The starting design is a 119-residue nanobody directed at a single-stranded DNA-binding protein from Rhodobacterales.

Target sequence: MNTFTFTGRVVADHDGVRQVGDNKVLNFRVASDVGFSNHKSTLWLSCALWNKRAEALAPMLSKGQFVAISGELSQREYEKDGQTRTALEVRVGEVDLGPKVQGGSQQPTSSGGQVDDEVPF

Starting nanobody: EVQLVESGGGLVQPGGSLRLSCAASGRTDLIGRMGWFRQAPGQEREFVALIRIANGRTDYSDSAKGRFTISRDNAKNTVYLQMNSLKPEDTGVYFCAARDTITEDLIYWGQGTQVTVSS

Predicted structure:
Amino acid sequence: MNTFTFTGRVVADHDGVRQVGDNKVLNFRVASDVGFSNHKSTLWLSCALWNKRAEALAPMLSKGQFVAISGELSQREYEKDGQTRTALEVRVGEVDLGPKVQGGSQQPTSSGGQVDDEVPF
Amino acid sequence: EVQLVESGGGLVQPGGSLRLSCAASGRTDLIGRMGWFRQAPGQEREFVALIRIANGRTDYSDSAKGRFTISRDNAKNTVYLQMNSLKPEDTGVYFCAARDTITEDLIYWGQGTQVTVSS
């Protein structure tokens, strides 16, 4: 059994729902603060939401949106600049939305989630 | 893995046109954006154009606007760069790039195709 439950904030506006075979997927990234006191860190979670829920929730999963998610956690290793890095991926099972951010997206807390306006790629 | 193969480069006179192609293969379900960069000798690789796979929205560098058009074939994992009104300063190696939809700091690169604009 693989069940990972977390809360966090959407770090950037997504590109929308994409067709993959007979399925639809929404990809969005969440920054989840973990730990307490002097041992805090941020997990960067690459979330995939599928099919009916992808279409229904895409308009609400804008930058800054608070989310509570339960799903399947996995990781994928990749190479960048000669270094092995790890991506944390979540296939979303359950998702609850928190209070809506006024006027759209808000900034993430870390530079890792900053890619919207003038950084086109 | 994602593999990108460029084609369509060559020698062309100023004012001429070229159409570059980039075919993606492998785990193309991981691709969220595709685009083109170019690199002249002794210079850093610079952005030219991108297209978002989900919605088809495009963005261009200032030097590409009005002259270059990026497009995608919906039935294929292929993007094109139509380059018109070419100038000598467009000379360089043109790289296809794809951004991973899950791991946004992961960029897949092609090997590049040479474009030379000269009389």

Structures and binding effects throughout come from computation, and none has been measured. Numbering runs sequentially along each chain rather than following an antibody scheme.

The nanobody sits against three parts of the target. CDR1 and CDR2 cover the target's D15, G16 and R18, with binder R33 and R52 both forming salt bridges to D15. CDR3 lies across the target's strands, where binder residues 100 to 106 meet N27, S46, R76, Y78, R85 and E89. The target's C-terminal tail rests on a largely hydrophobic patch, with P120 against binder F47, and F121 among binder F37, L50, A97, R99 and I107.

Each mutant makes one replacement in the baseline, the best design up to that point, and is compared with it. Only improvements are carried forward.

## Mutant 1: I53->D

The I53->D variant, changed in CDR2, is predicted to bind less strongly. Isoleucine lies against the target's R18. Aspartate might seem a natural partner for an arginine, but the prediction finds no reliable placement for this mutant. The position may depend on nonpolar contact, which a short, charged side chain supplies poorly.

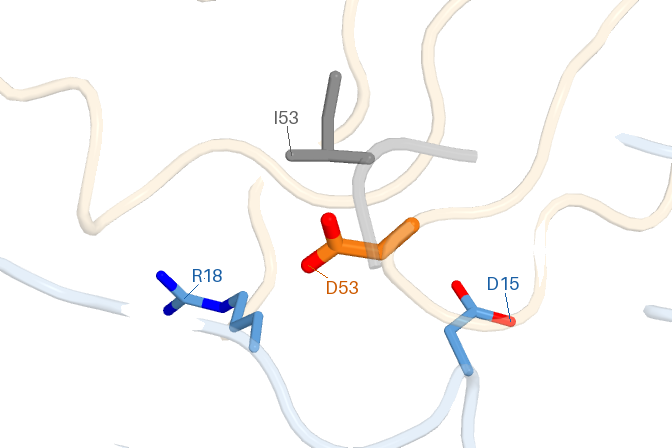
Binder I53->D near target D15 and R18, with the old side chain in gray, the new one in orange and target residues in blue. Throughout, dashed lines are the polar contacts of just the one model drawn; the discussion ignores those that don't recur across predictions.

## Mutant 2: G35->T

Judged against the baseline, the predicted hold of the CDR1 variant G35->T is much looser. Glycine only grazes the target's F121, and with threonine the model cannot settle on a bound arrangement. A plausible reading is that the absence of a side chain leaves room for the phenylalanine ring, and a branched residue intrudes on it.

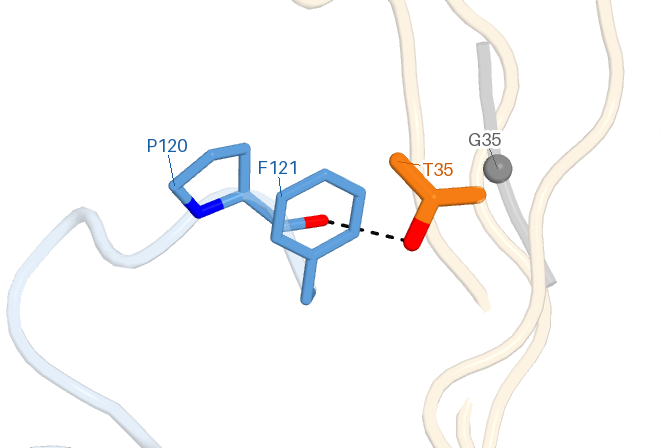
Binder G35->T beside target P120 and F121.

## Mutant 3: L106->V

Modelled in complex with the target, the CDR3 variant L106->V seems to bind about as well as the baseline. Valine rests on the target's Y78 as leucine does, and binder E104 picks up contact with target R29. A smaller hydrophobic side chain apparently serves, though without an advantage.

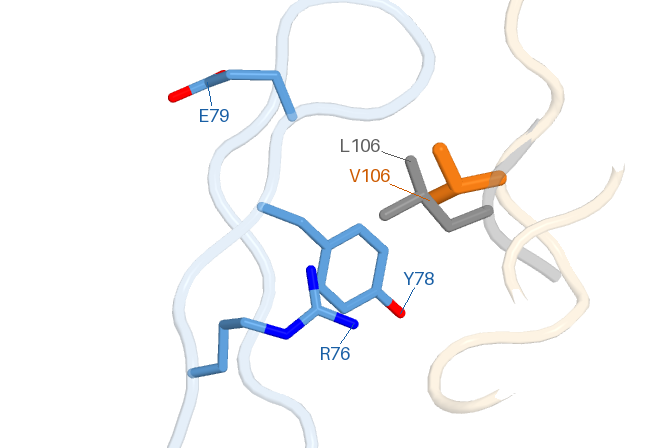
Binder L106->V with target R76, Y78 and E79.

## Mutant 4: L106->Q

For L106->Q, at the same CDR3 position, we'd expect binding to be far weaker than the baseline's. Leucine's contact with target Y78 gives way to a complex too uncertain to interpret. Since valine is tolerated, the likely trouble is glutamine's polar amide, a poorer cover for the aromatic ring than a hydrocarbon.

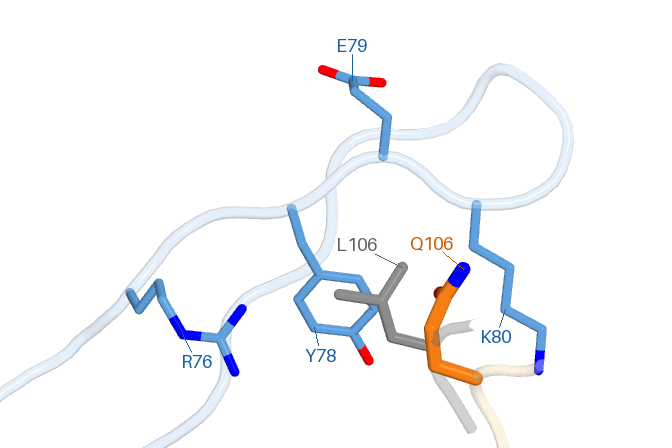
Binder L106->Q with target R76, Y78, E79 and K80.

## Mutant 5: A54->S

The CDR2 variant A54->S is expected to bind less strongly. Alanine nestles against the target's D15, G16 and R18, whereas the serine mutant has no dependable modelled position. Serine adds only a hydroxyl, which suggests a closely fitted site with little tolerance for departures from alanine.

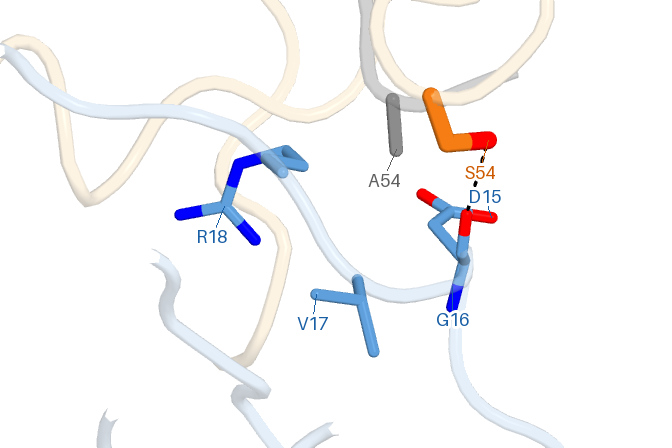
Binder A54->S against the target stretch from D15 to R18.

## Mutant 6: T103->K

With T103->K in CDR3, the computed hold on the target is much looser than the baseline's. Threonine hydrogen-bonds to target R76 and leans on Y78. No trustworthy complex emerges with lysine, so the cause has to be inferred: a long, positive side chain beside R76 would trade a hydrogen bond for repulsion and crowding.

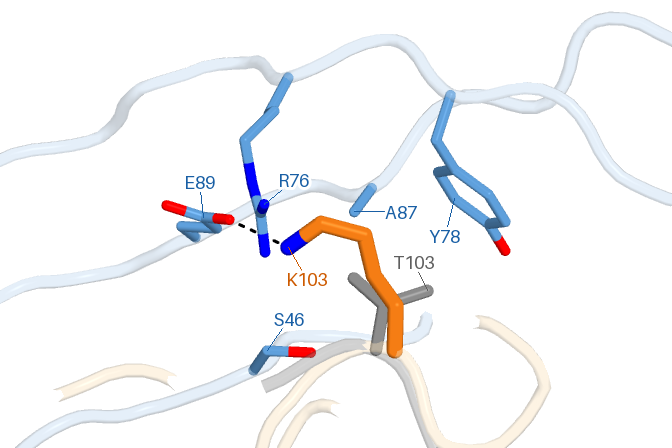
Binder T103->K among target S46, R76, Y78, A87 and E89.

## Mutant 7: I107->M

In the modelled complex, the CDR3 variant I107->M is seemingly no different as a binder. Methionine takes over isoleucine's contact with the target's F121, and framework residue F47 of the binder now reaches F121 too. This side of the patch appears to accept a flexible chain as readily as a branched one.

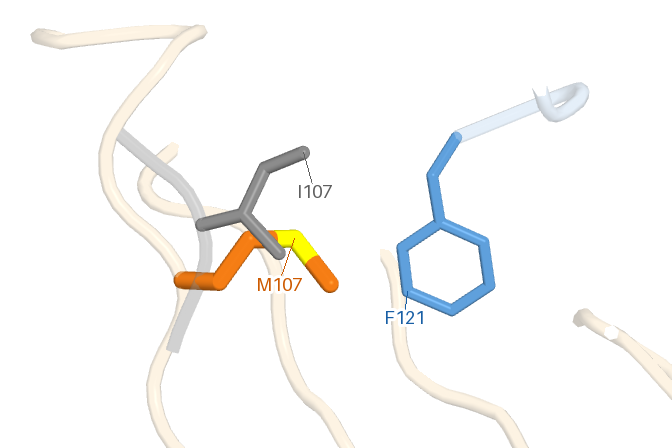
Binder I107->M next to target F121.

## Mutant 8: R52->N

For the CDR2 variant R52->N, we'd expect binding about on par with the baseline's. Arginine lies against target D15 and forms a salt bridge with it, while asparagine scarcely reaches it. Binder A54 also loses its contact with D15, and N55 its hydrogen bond, while binder L30 gains contact with target R76. The salt bridge therefore looks dispensable, perhaps because binder R33 also pairs with D15.

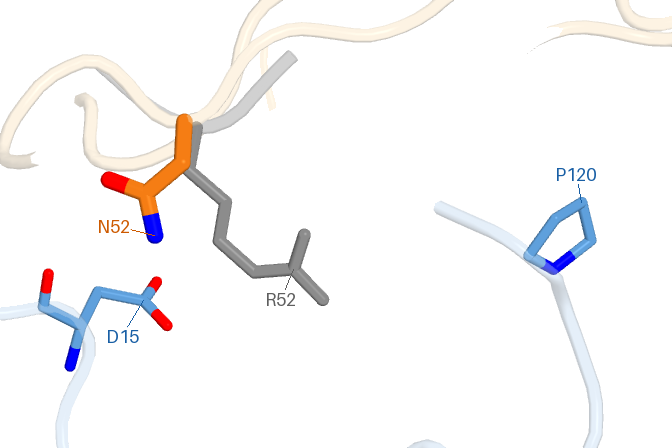
Binder R52->N with target D15 and P120.

## Mutant 9: I102->M

The CDR3 variant I102->M is predicted to bind more strongly. Isoleucine contacts the target's S46 and E89 and hydrogen-bonds to S46 through the backbone. Methionine keeps all of this and extends to target N27, C47 and A48, while binder T101 gains a hydrogen bond to target R18. The longer, unbranched side chain seems to follow the strand surface more closely. M102 is carried forward into the baseline.

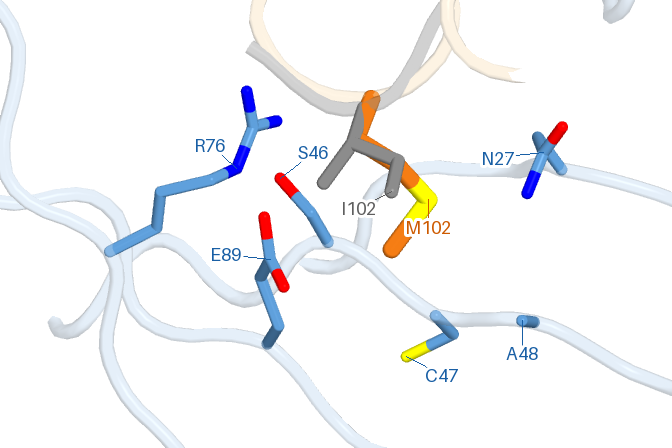
Binder I102->M among target N27, S46, C47, A48, R76 and E89.

## Mutant 10: L50->F

Judged against the baseline, which now carries M102, the predicted hold of L50->F in CDR2 is neither firmer nor looser. Phenylalanine meets the target's F121 as leucine does. Binder R33 gains contact with F121, and binder E104 with target R29. There seems to be room for a ring here, but no reward beyond what leucine provides.

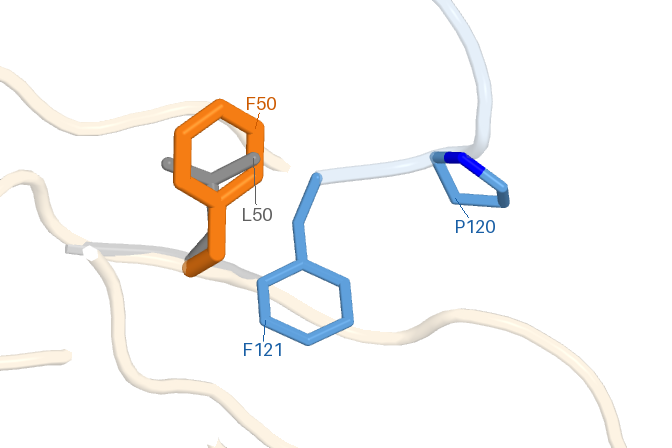
Binder L50->F beside target P120 and F121.

## Mutant 11: G35->I

Modelled with the target, the CDR1 variant G35->I looks a far weaker binder. Glycine's glancing touch on target F121 is lost, and isoleucine makes no consistent contact of its own. Binder A54 and T101 also lose, respectively, their packing and hydrogen bond with target R18. Polar threonine and nonpolar isoleucine both fare badly, which points to bulk or branching as the problem.

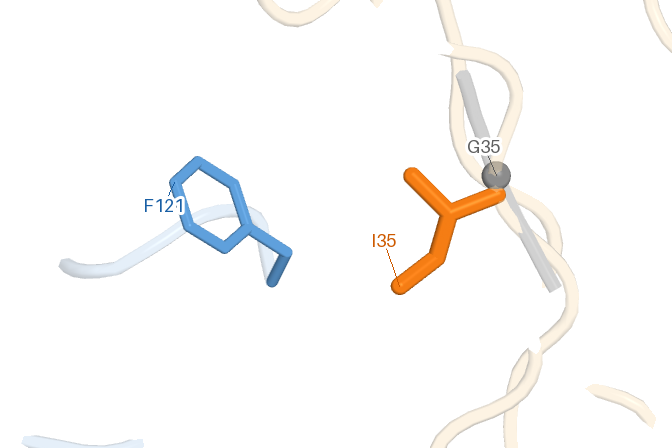
Binder G35->I near target F121.

## Mutant 12: R99->Y

For R99->Y in CDR3, we'd expect binding roughly equal to the baseline's. In the baseline, arginine lies against the target's F121 and hydrogen-bonds to its backbone. Tyrosine has no lasting contact with the target, and the nanobody shifts, separating binder T101 from target R18 and binder I107 from F121. These losses leave the even outcome unexplained.

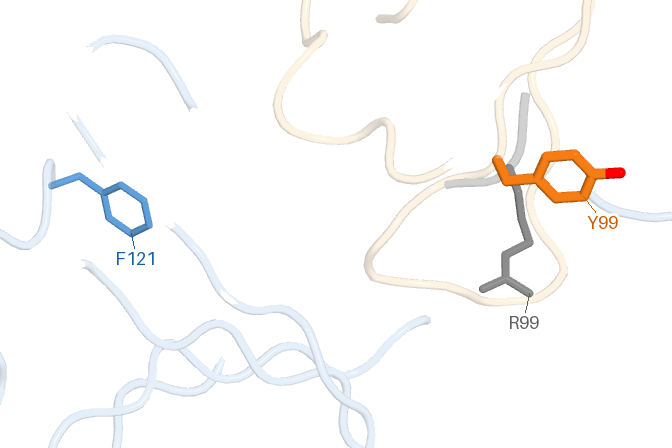
Binder R99->Y near target F121.

## Mutant 13: R33->N

The CDR1 variant R33->N is predicted to bind much less strongly. Arginine's salt bridge to target D15 disappears, and asparagine touches target F121 instead. Binder R52 and A54 lose their packing against D15, and A54 also leaves target R18. New contacts from binder L30 to target R76 and from binder E104 to target R29 do not compensate. Because asparagine is tolerated at 52, R33 appears to be the more important partner for D15.

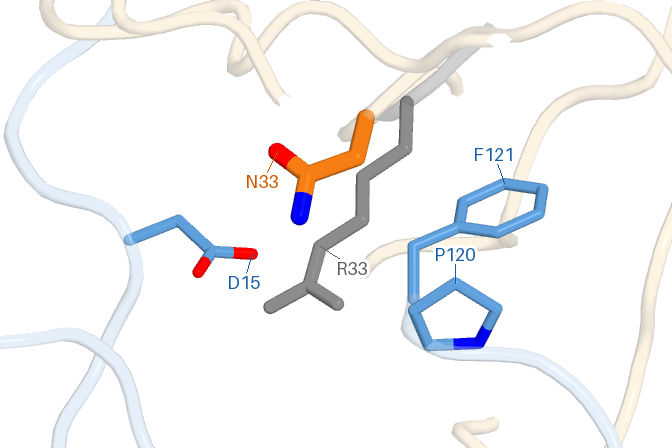
Binder R33->N with target D15, P120 and F121.

## Mutant 14: G32->Y

With G32->Y in CDR1, the predicted hold on the target is firmer than the baseline's. Glycine hardly meets target D15, whereas tyrosine hydrogen-bonds to its backbone and lies against both D15 and target N27. Binder T101 gives up its contacts with target R18 and its hydrogen bond to N27. The ring seemingly fills open space and adds a polar anchor, together worth more than those losses. Y32 joins M102 in the baseline.

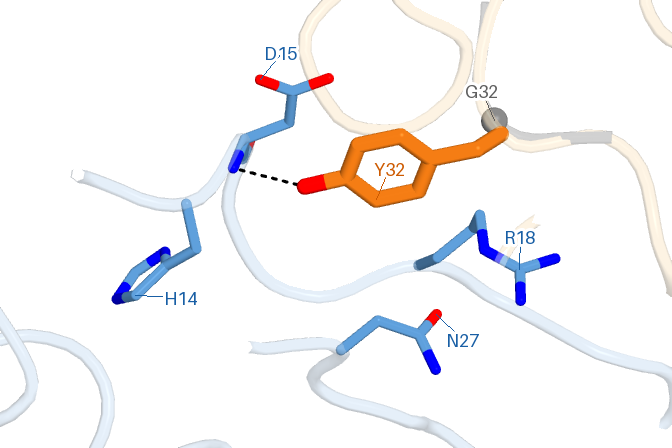
Binder G32->Y among target H14, D15, R18 and N27.

## Mutant 15: R52->E

In the modelled complex, the CDR2 variant R52->E is seemingly a much weaker binder. Arginine pairs with target D15, but glutamate finds no stable partner, and the nanobody moves. Binder R33 loses its salt bridge to D15, and Y32 loses its hydrogen bond there and its contact with target N27. Binder D29 now meets target V20, and binder R27 pairs with target E89 while coming close to the like-charged R76. Neutral asparagine is tolerated on an earlier baseline, so repulsion from D15 is the likely cause.

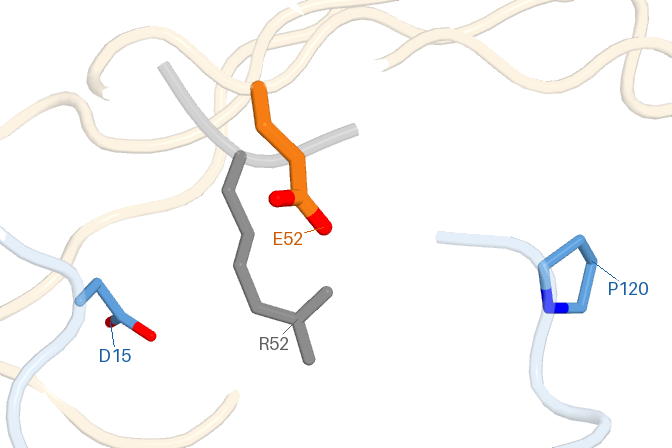
Binder R52->E with target D15 and P120.

## Mutant 16: I107->R

For the CDR3 variant I107->R, we'd expect binding much like the baseline's. Arginine preserves isoleucine's contact with target F121 and adds a hydrogen bond to its backbone, but brings a positive charge near target K80. Binder D105 gains a salt bridge to K80, and M102 reaches target A87. The gains and the repulsion may cancel. Like methionine, arginine has a long chain to lay against F121.

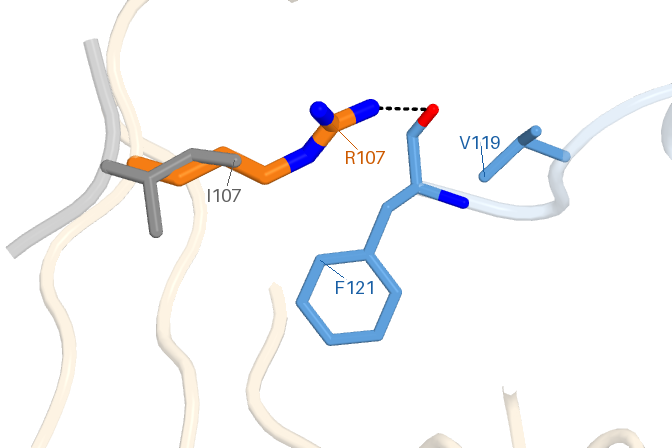
Binder I107->R beside target V119 and F121.

## Mutant 17: N55->K

The CDR2 variant N55->K is expected to bind far less strongly. Asparagine hydrogen-bonds to the backbone of target D15, whereas lysine merely brushes D15 and G16 and forms no salt bridge there. Binder Y32 loses contact with target N27, although binder E104 gains a salt bridge to target R29. A short amide seems to suit this spot better than a long cation. The lost hydrogen bond may not be the whole cause, since R52->N loses it without a penalty.

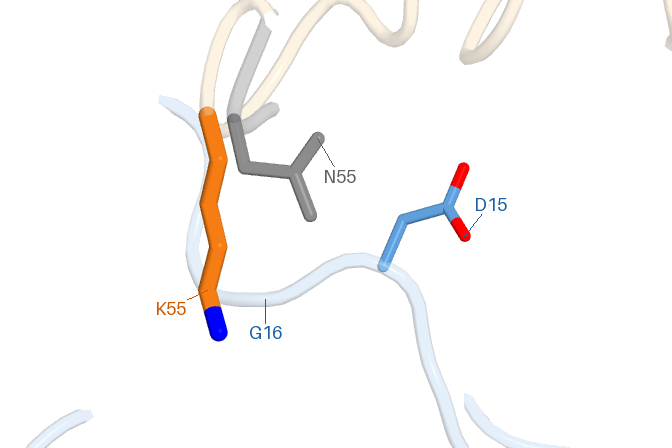
Binder N55->K next to target D15 and G16.

## Mutant 18: A54->P

Judged against the baseline, the computed hold of A54->P in CDR2 is much looser. Proline touches the same target residues as alanine, D15, G16 and R18, so the contacts do not account for the drop. Proline restricts the backbone and removes its amide hydrogen, which could strain the loop. As with serine, the site appears to resist a change from alanine.

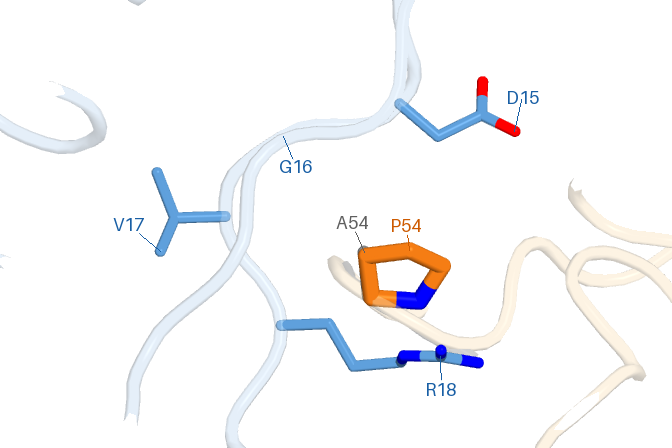
Binder A54->P against the target stretch from D15 to R18.

## The resulting design

The best design overall carries G32->Y and I102->M. It is predicted to bind far better than the starting nanobody, with moderate confidence in the modelled interface.

Final nanobody: EVQLVESGGGLVQPGGSLRLSCAASGRTDLIYRMGWFRQAPGQEREFVALIRIANGRTDYSDSAKGRFTISRDNAKNTVYLQMNSLKPEDTGVYFCAARDTMTEDLIYWGQGTQVTVSS

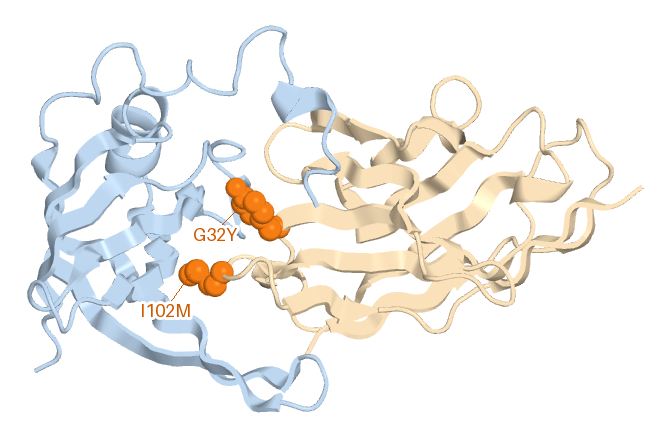
The whole final complex, with the target in pale blue, the binder in pale orange and the side chains that differ from the start as orange spheres.

## What the target wants

Around target D15 and R18, the predictions favor arginine at binder position 33 and tyrosine at 32, which reaches both the D15 backbone and target N27. They also favor keeping binder I53, A54 and N55, and avoiding aspartate at 53, serine or proline at 54 and lysine at 55. Position 52 accepts arginine or neutral asparagine, but not the acidic glutamate.

Across the target's strands, they favor a long, flexible, nonpolar methionine at binder position 102, near target S46 and E89. Position 103 does better with a small hydrogen-bonding threonine than with lysine, and 106 needs a hydrophobic side chain against target Y78. Binder D100 and D105 form salt bridges with target R76 and R85, though neither has been varied.

At the target's tail, they favor leaving room for F121 by keeping glycine at binder position 35 and avoiding branched residues there. The surrounding positions are more forgiving, with phenylalanine at 50, tyrosine at 99 and methionine or arginine at 107 each making little predicted difference. Both predicted gains come from side chains that reach further over the target near N27, while adding a charge opposite to a nearby target residue is no guarantee of improvement.